Scientist: The target is the Rho-binding antiterminator from Shewanella.

Target sequence: MQSYTPINCDHHDYIELACVRGYPLIIILTDGSEVRGRALTTETRADHSEWLVVKTAVHQRSIRLDSIAKISTDIEGASFSSINLK

Starting minibinder sequence: NEFRKRVEEAIKLLDEKIQAHKEKNGPLEAADEEAVKRFRKEAEKALKDPERPPFSLRHKHHVLMELLQ

Predicted structure:
């Protein structure tokens, strides 16, 4: 597993805001795959990596923050519409 | 230790902000209450294991302090 690199602080703040407000997200990973889900929370794991937990249509999914290339939300009134992390 | 003191101070500052918000605006909205609950849970985990610095704890604190103005 690749070592974890902390993401930009402003990007992390936007992710936390999305969790507090429950934004529906479209997440593009660095491998090009897409995850759609409602932001729930972030977690720190024992190896000090940080993970975004989303609720998809069928289950919860945890995504390591440094594997995210782009996050979008289309909810009206959101504080952001898209963020490029990579 | 120094990390424990920082976490305890963050909890204190958030509690003061929540009280001020309640006095000014009334009870917290349900989403804000849930976010506070999640912050407290992460803070308790951090106090039990200070060798694991919680990057997300600092960001959760900052966002809550801004949202509860």
């Amino acid at each position: 597993m690749q070592s974890y690199t902390p993401i930009n602080c402003d990007h992390h703040d936007y992710i936390e805001l999305a969790c507090v407000r429950g934004y529906p997200l479209i997440i593009i990973l660095t491998d090009g795959s897409e995850v759609r889900g409602r932001a729930l929370t972030t977690e720190t794991r024992a190896d000090h990596s940080e993970w975004l937990v989303v609720k998809t249509a069928v289950h919860q999914r945890s995504i390591r923050l440094d594997s995210i290339a782009k996050i979008s939300t289309d909810i009206e009134g959101a504080s952001f519409s898209s963020i490029n992390l990579k | 230790n120094e990390f424990r003191k920082r976490v305890e101070e963050a909890i204190k500052l958030l509690d003061e902000k929540i009280q001020a918000h309640k006095e000014k605006n009334g009870p917290l909205e349900a989403a804000d209450e849930e976010a506070v609950k999640r912050f407290r849970k992460e803070a308790e985990k951090a106090l039990k294991d200070p060798e694991r610095p919680p990057f997300s704890l600092r960001h959760k604190h900052h966002v809550l302090m801004e949202l509860l103005q």

Colleague: The structures and binding changes all come from a model's predictions for each variant, not from measurement.

Scientist: The first design is A35→S/F55→L. Binder A35, in helix 2, rests on target V20, while F55, in helix 3, lies against target P6 and E50 and makes a backbone hydrogen bond to E50. What happens?

Colleague: It scores far below the starting sequence, which remains the parent sequence. No reliable binding pose emerges. A hydroxyl may be unwelcome beside the nonpolar V20, or leucine may fit less well than the ring, but the effects can't be separated.

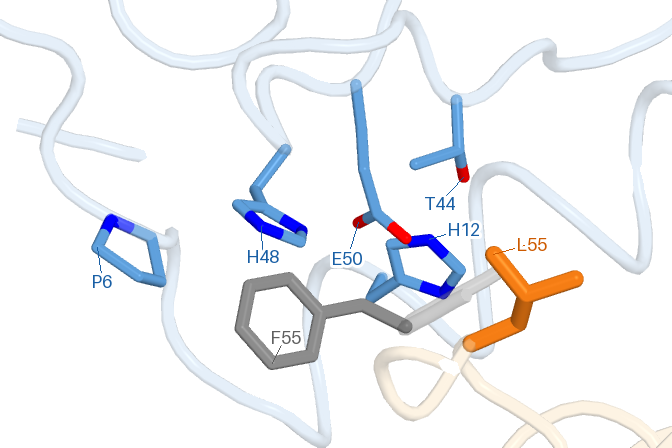
F55→L near target P6, H12, T44, H48 and E50, with the old side chain gray, the new one orange and target residues blue. In every panel, a dashed line is a polar contact in that particular model; the text follows the consensus of the predictions, so the two can differ.

Scientist: What about H62→N? This helix 3 histidine only grazes target D13.

Colleague: The mutation is computed to be unfavorable and is dropped. The binder's placement becomes uncertain, which such a faint contact doesn't readily explain.

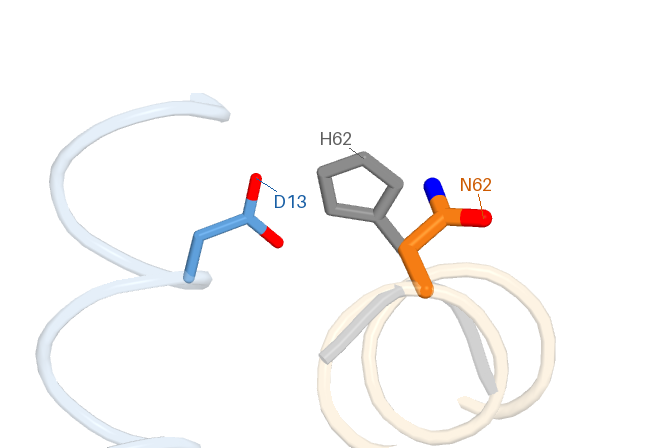
H62→N beside target D13, overlaid on the parent pose.

Scientist: And A35→Y/S56→N? A35 touches target V20, and S56 in helix 3 hydrogen-bonds to target T44 and E50, also reaching E50 through the backbone.

Colleague: That design underperforms badly in silico, with no dependable pose. Tyrosine may be too bulky against V20, and asparagine may be too long to reproduce serine's bonds to the target's strands. Either could be responsible.

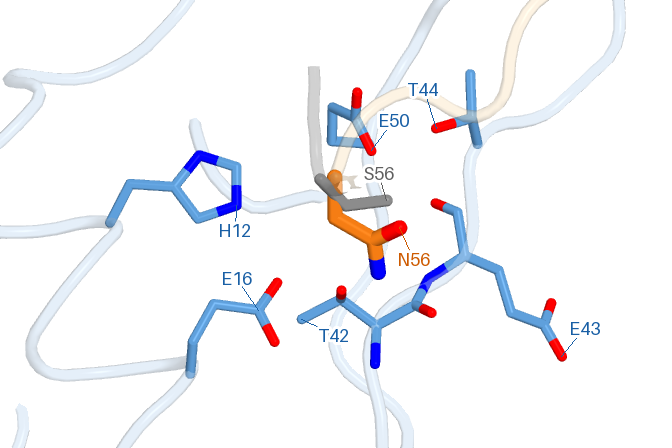
S56→N on the parent pose, with target residues including T42, T44 and E50.

Scientist: P53→G changes a binder loop residue with no consistent target contact. How does it compare?

Colleague: It scores about level with the parent sequence and isn't kept. Two hydrogen bonds disappear elsewhere, from binder S56 to target E50 and from binder K60 to the backbone of target T42, so those particular bonds seem dispensable here.

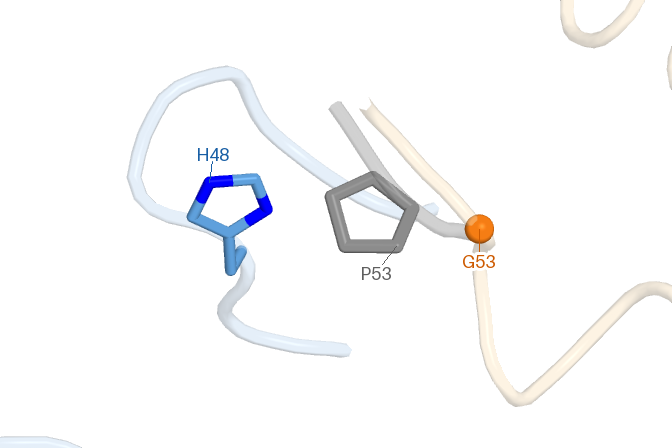
P53→G near target H48.

Scientist: Take R58→Y/H59→R, both in helix 3. R58 brushes target C9, while H59 sits against target C9, H12 and E16 and hydrogen-bonds to D13.

Colleague: This is expected to be a stronger binder, and it becomes the parent sequence. Y58 makes no lasting contact, but R59 lies against target H12 and forms a salt bridge with D13. A reliably positive side chain facing aspartate plausibly helps, though neither mutation is tested alone. The gain comes despite binder R52 losing target H48, F55 losing P6, and K60 losing its hydrogen bond to T41.

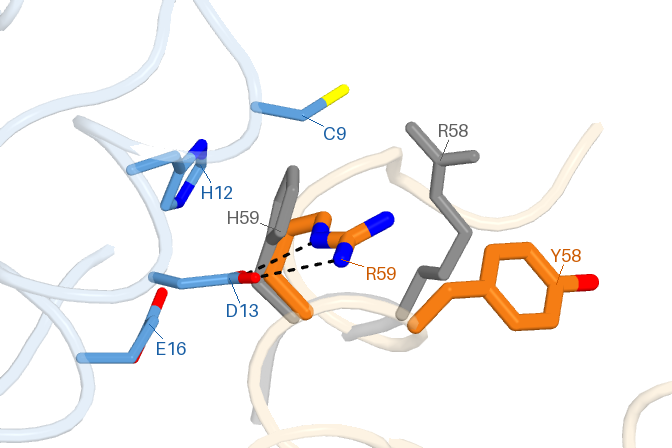
R58→Y/H59→R with target C9, H12, D13 and E16.

Scientist: How does P54→N/K60→E fare? Loop residue P54 leans on target T44. K60, in helix 3, forms a salt bridge with target E16 and a hydrogen bond with T42.

Colleague: It is computed to be highly unfavorable, and the binder can't be placed with confidence. Glutamate would face the like charge of E16, so repulsion is a reasonable suspect. Losing proline could also loosen the loop.

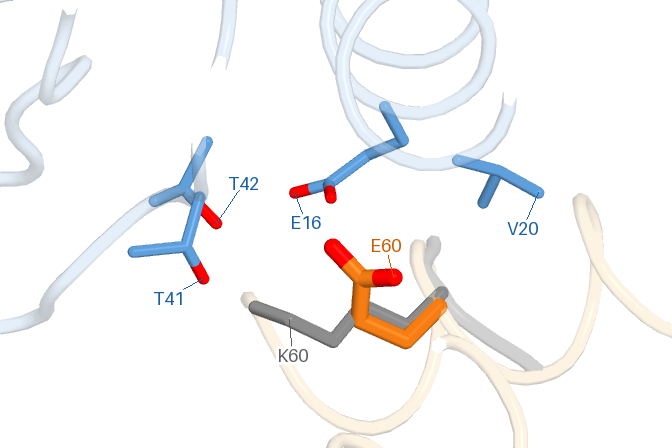
K60→E superimposed on the parent pose, near target E16, V20, T41 and T42.

Scientist: What of A35→E/F55→T? A35 still meets target V20, and F55 now rests on target C9 and H12.

Colleague: A much weaker binder is expected, with no trustworthy pose. Glutamate may bring too much size and charge to V20, while the branched threonine is a poor helix former and offers less surface than phenylalanine.

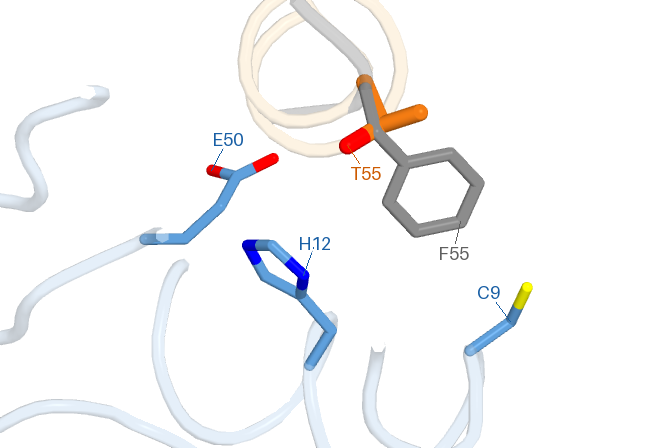
F55→T laid over the parent pose, beside target C9, H12 and E50.

Scientist: H21→Y is in binder helix 1, where the histidine has no regular contact with the target. What is the prediction?

Colleague: It outperforms the parent sequence in silico and is carried forward. Y21 has no regular contact either, so the interface doesn't explain the gain. An effect on the binder's own fold is possible.

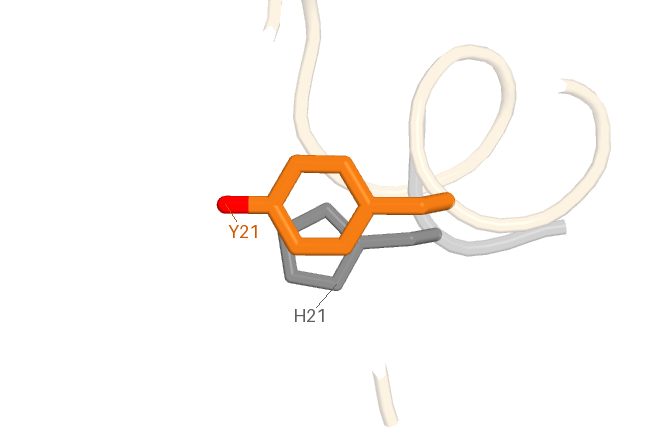
H21→Y, with no target residue close enough to show.

Scientist: And N1→S/E66→H? Neither the binder's first residue nor E66 in helix 3 keeps a contact with the target.

Colleague: That design scores below the parent sequence and is set aside. Neither new residue engages the target, so the contacts leave the loss unexplained.

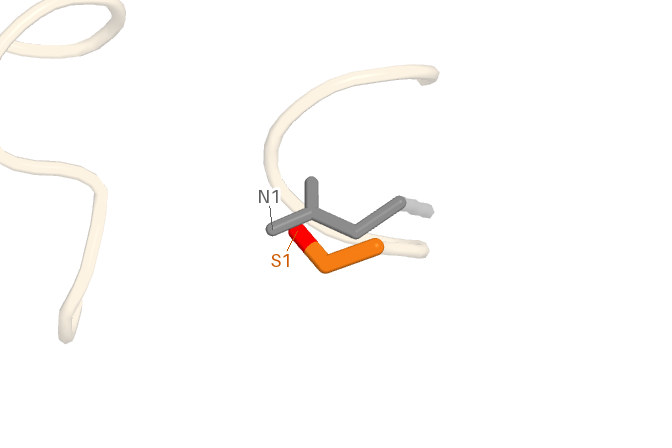
N1→S, with no target residue within drawing range.

Scientist: Consider R40→L/F55→E. R40 in helix 2 has no stable target contact. F55 at this point touches target C9 and makes a backbone hydrogen bond to E50.

Colleague: The pair is computed to be favorable, and both mutations join the parent sequence. L40 doesn't engage the target, while E55 settles against target H12 and keeps the backbone bond to E50. Position 55 evidently needs no aromatic ring, which casts some suspicion on the A35 mutations that accompanied leucine and threonine there. Whether L40 or E55 supplies the gain is unresolved.

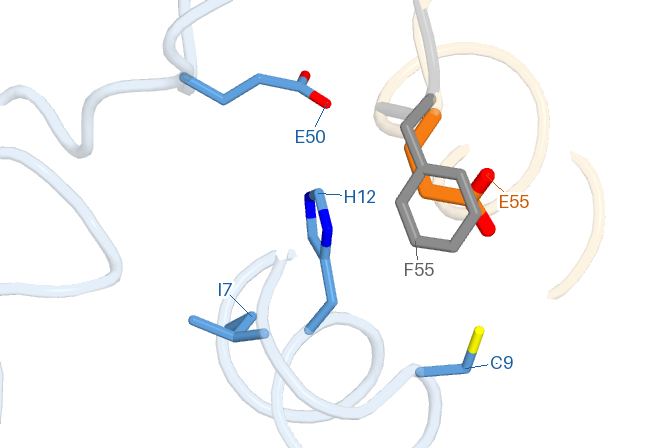
F55→E among target I7, C9, H12 and E50.

Scientist: What does R59→K/K60→E do? Binder R59 now spans target C9, H12, D13 and E16, with a salt bridge to D13. K60 pairs with target E16 and hydrogen-bonds to T42.

Colleague: It scores far below the parent sequence and has no convincing pose. Lysine preserves the charge at 59, so the reversal opposite E16 is again a likely cause, although lysine also lacks arginine's broad, flat tip.

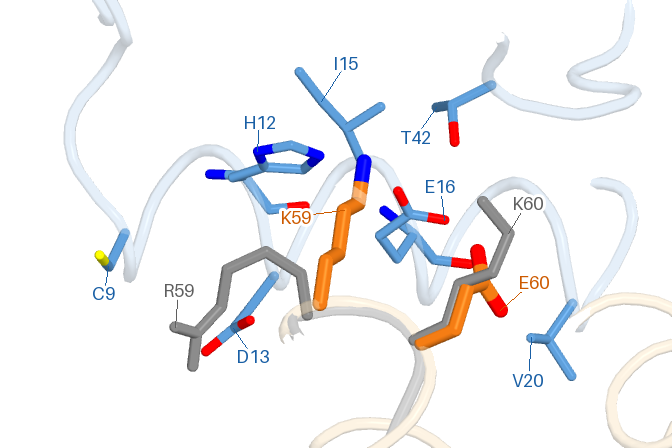
R59→K/K60→E on the parent pose, with target residues including H12, D13, E16 and T42.

Scientist: Then P54→V/R59→L, replacing the proline on target T44 and the arginine paired with target D13?

Colleague: In silico it underperforms by a wide margin, and its position on the target is uncertain. Leucine can pack but cannot form a salt bridge, which probably suits this acidic patch poorly. Valine may also alter the loop's shape.

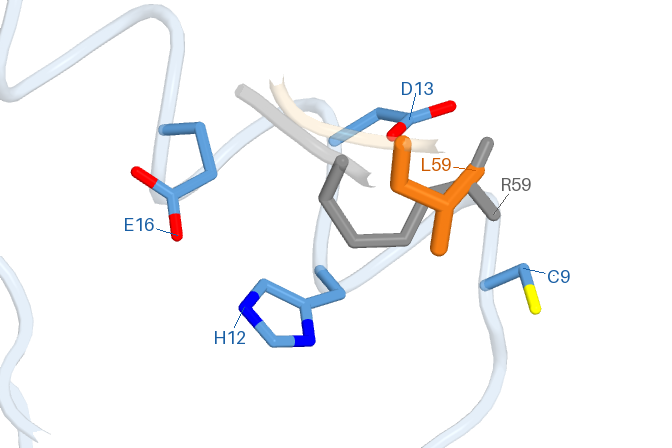
R59→L overlaid on the parent pose, near target C9, H12, D13 and E16.

Scientist: A31→V/R38→E falls in helix 2. A31 just reaches target V20, and R38 lies along target T41. How does that turn out?

Colleague: It is expected to be a far weaker binder, and no clear arrangement emerges. Glutamate is shorter than arginine and adds negative charge toward an already acidic face. Valine might also crowd V20, so the cause stays open.

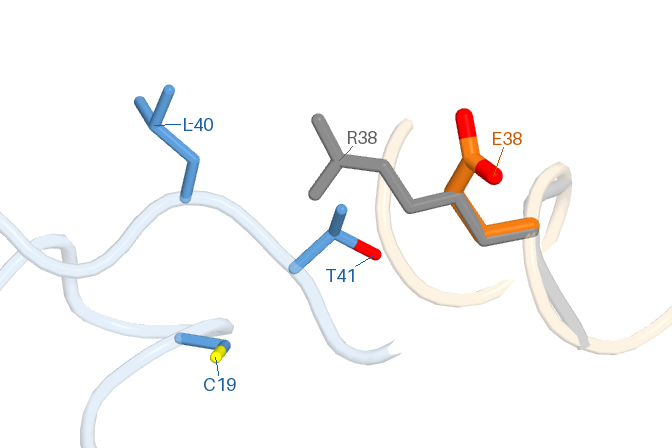
R38→E placed on the parent pose, by target C19, L40 and T41.

Scientist: What about R59→H/K60→F, at the binder residues that form salt bridges with target D13 and E16?

Colleague: The combination is computed to be strongly unfavorable, without a reliable pose. Histidine at 59 is compatible with the starting interface, so phenylalanine at 60 looks more suspect, as its side chain can neither pair with E16 nor hydrogen-bond to target T42. Losing arginine may add to the cost.

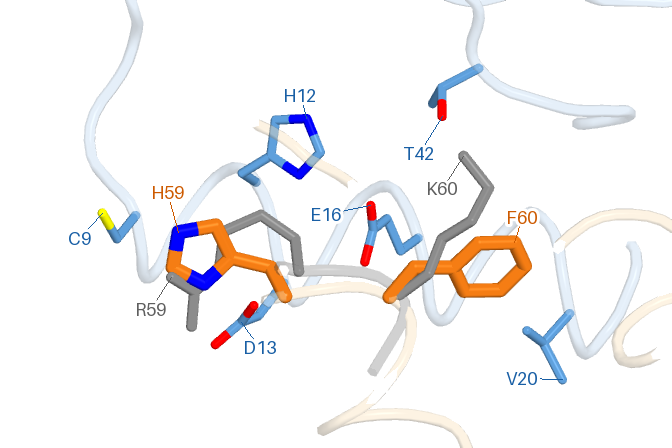
R59→H/K60→F with target C9, H12, D13, E16, V20 and T42.

Scientist: And A35→V/E51→I? A35 sits on target V20, while binder loop residue E51 skims target H48.

Colleague: This one scores far below the parent sequence, and its placement is doubtful. Valine stays nonpolar, but its branching may crowd V20 or strain helix 2. The loop mutation could contribute too.

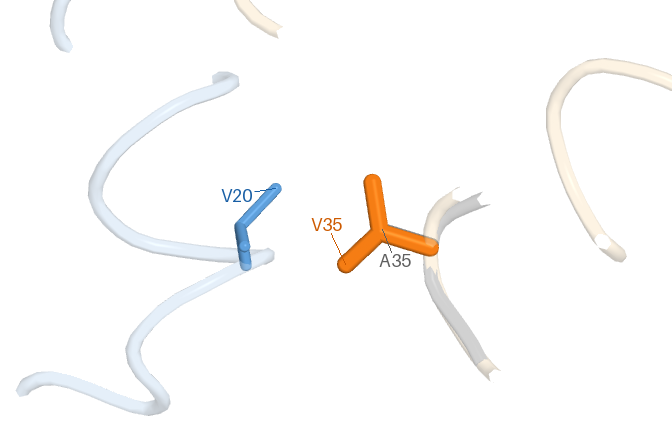
A35→V against target V20, superimposed on the parent pose.

Scientist: How about P54→Q/L67→Y? P54 contacts target T44, and L67, near the end of helix 3, nestles against target L17, V20 and R21.

Colleague: It underperforms severely in silico, leaving no dependable contacts to inspect. Tyrosine may be too large and polar for the mostly hydrophobic patch that leucine covers, and glutamine gives up proline's rigidity.

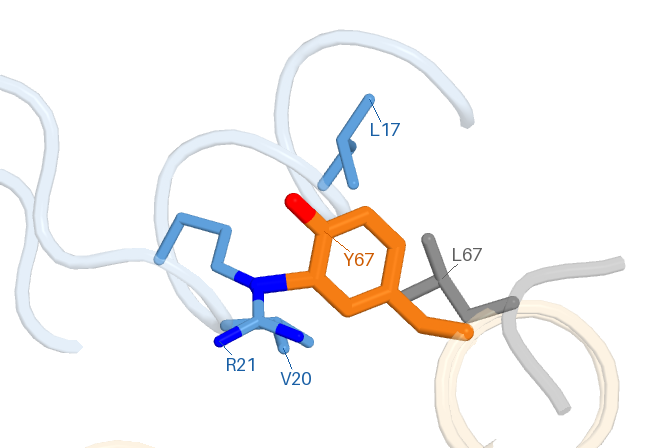
L67→Y beside target L17, V20 and R21.

Scientist: With R38→W/R59→N, the binder arginines on target T41 and around target D13 both change. What follows?

Colleague: The design is expected to be a much weaker binder, and the model finds no settled pose. Asparagine is short and neutral, so it probably can't replace arginine's reach and charge. Tryptophan may also fit awkwardly at T41.

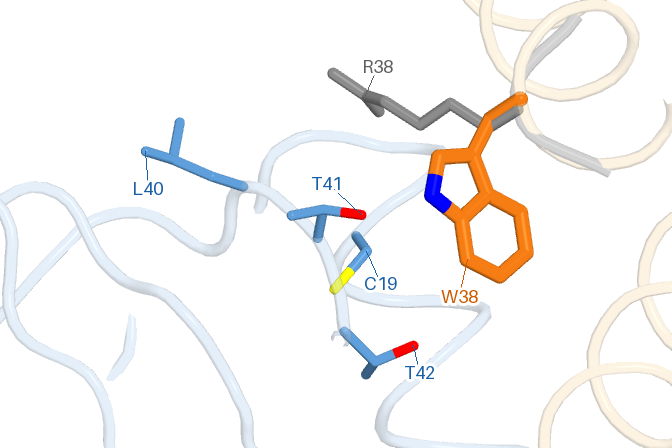
R38→W laid onto the parent pose, near target C19, L40, T41 and T42.

Scientist: And E51→A/R59→W? E51 lightly touches target H48, and R59 covers target C9, H12 and E16 while pairing with D13.

Colleague: It is computed to be very unfavorable, again with uncertain placement. Tryptophan offers surface but no charge for D13, and may be too bulky against the target helix. A cost from the alanine can't be excluded.

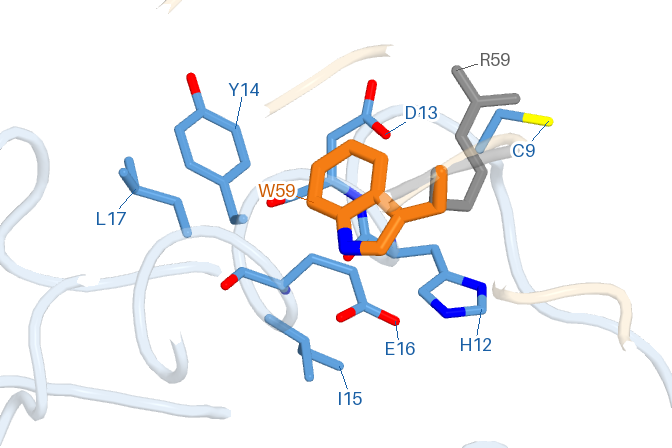
R59→W on the parent pose, with target residues including C9, H12, D13 and E16.

Scientist: Which design is best overall?

Colleague: The one carrying H21→Y/R40→L/F55→E/R58→Y/H59→R. It scores far above the starting sequence, and its interface is predicted with confidence.

Final sequence: NEFRKRVEEAIKLLDEKIQAYKEKNGPLEAADEEAVKRFLKEAEKALKDPERPPESLYRKHHVLMELLQ

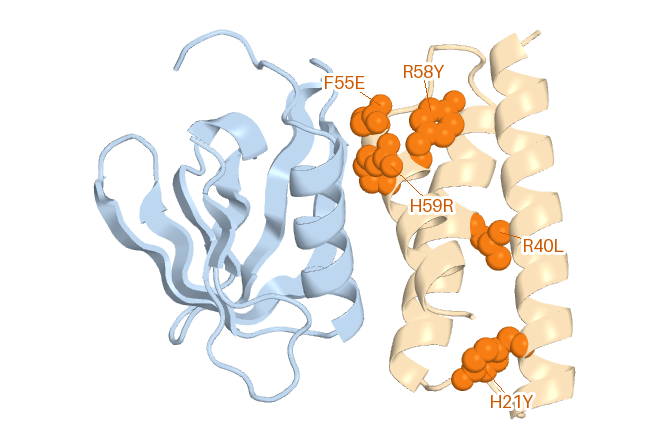
The final complex, with the target pale blue, the binder pale orange and side chains that differ from the start as orange spheres.

Scientist: So what does this target want from a binder?

Colleague: The predictions favor a helix 3 that meets target D13 and E16 with long, positive side chains, here R59 and K60. Further along, aliphatic V63 and L67 cover the target helix around L17. At the other end, binder P54 rests on target T44, the small hydroxyl of S56 bonds to T44 and E50, and positions 55 and 56 make backbone bonds to E50. The side chain at 55 can be either phenylalanine or glutamate. Helix 2 adds the small A35 against target V20, the long R38 along T41, and the acidic D32 in a salt bridge with R21.

The predictions disfavor designs that put an acidic or aromatic residue at 60, put leucine, asparagine or tryptophan at 59, enlarge A35, or replace R38, P54, S56 or L67. All of those come from paired mutations, so each individual preference is an inference. Positions with little or no target contact also deserve attention, since on their own tyrosine at 21 is computed to be favorable and asparagine at 62 unfavorable.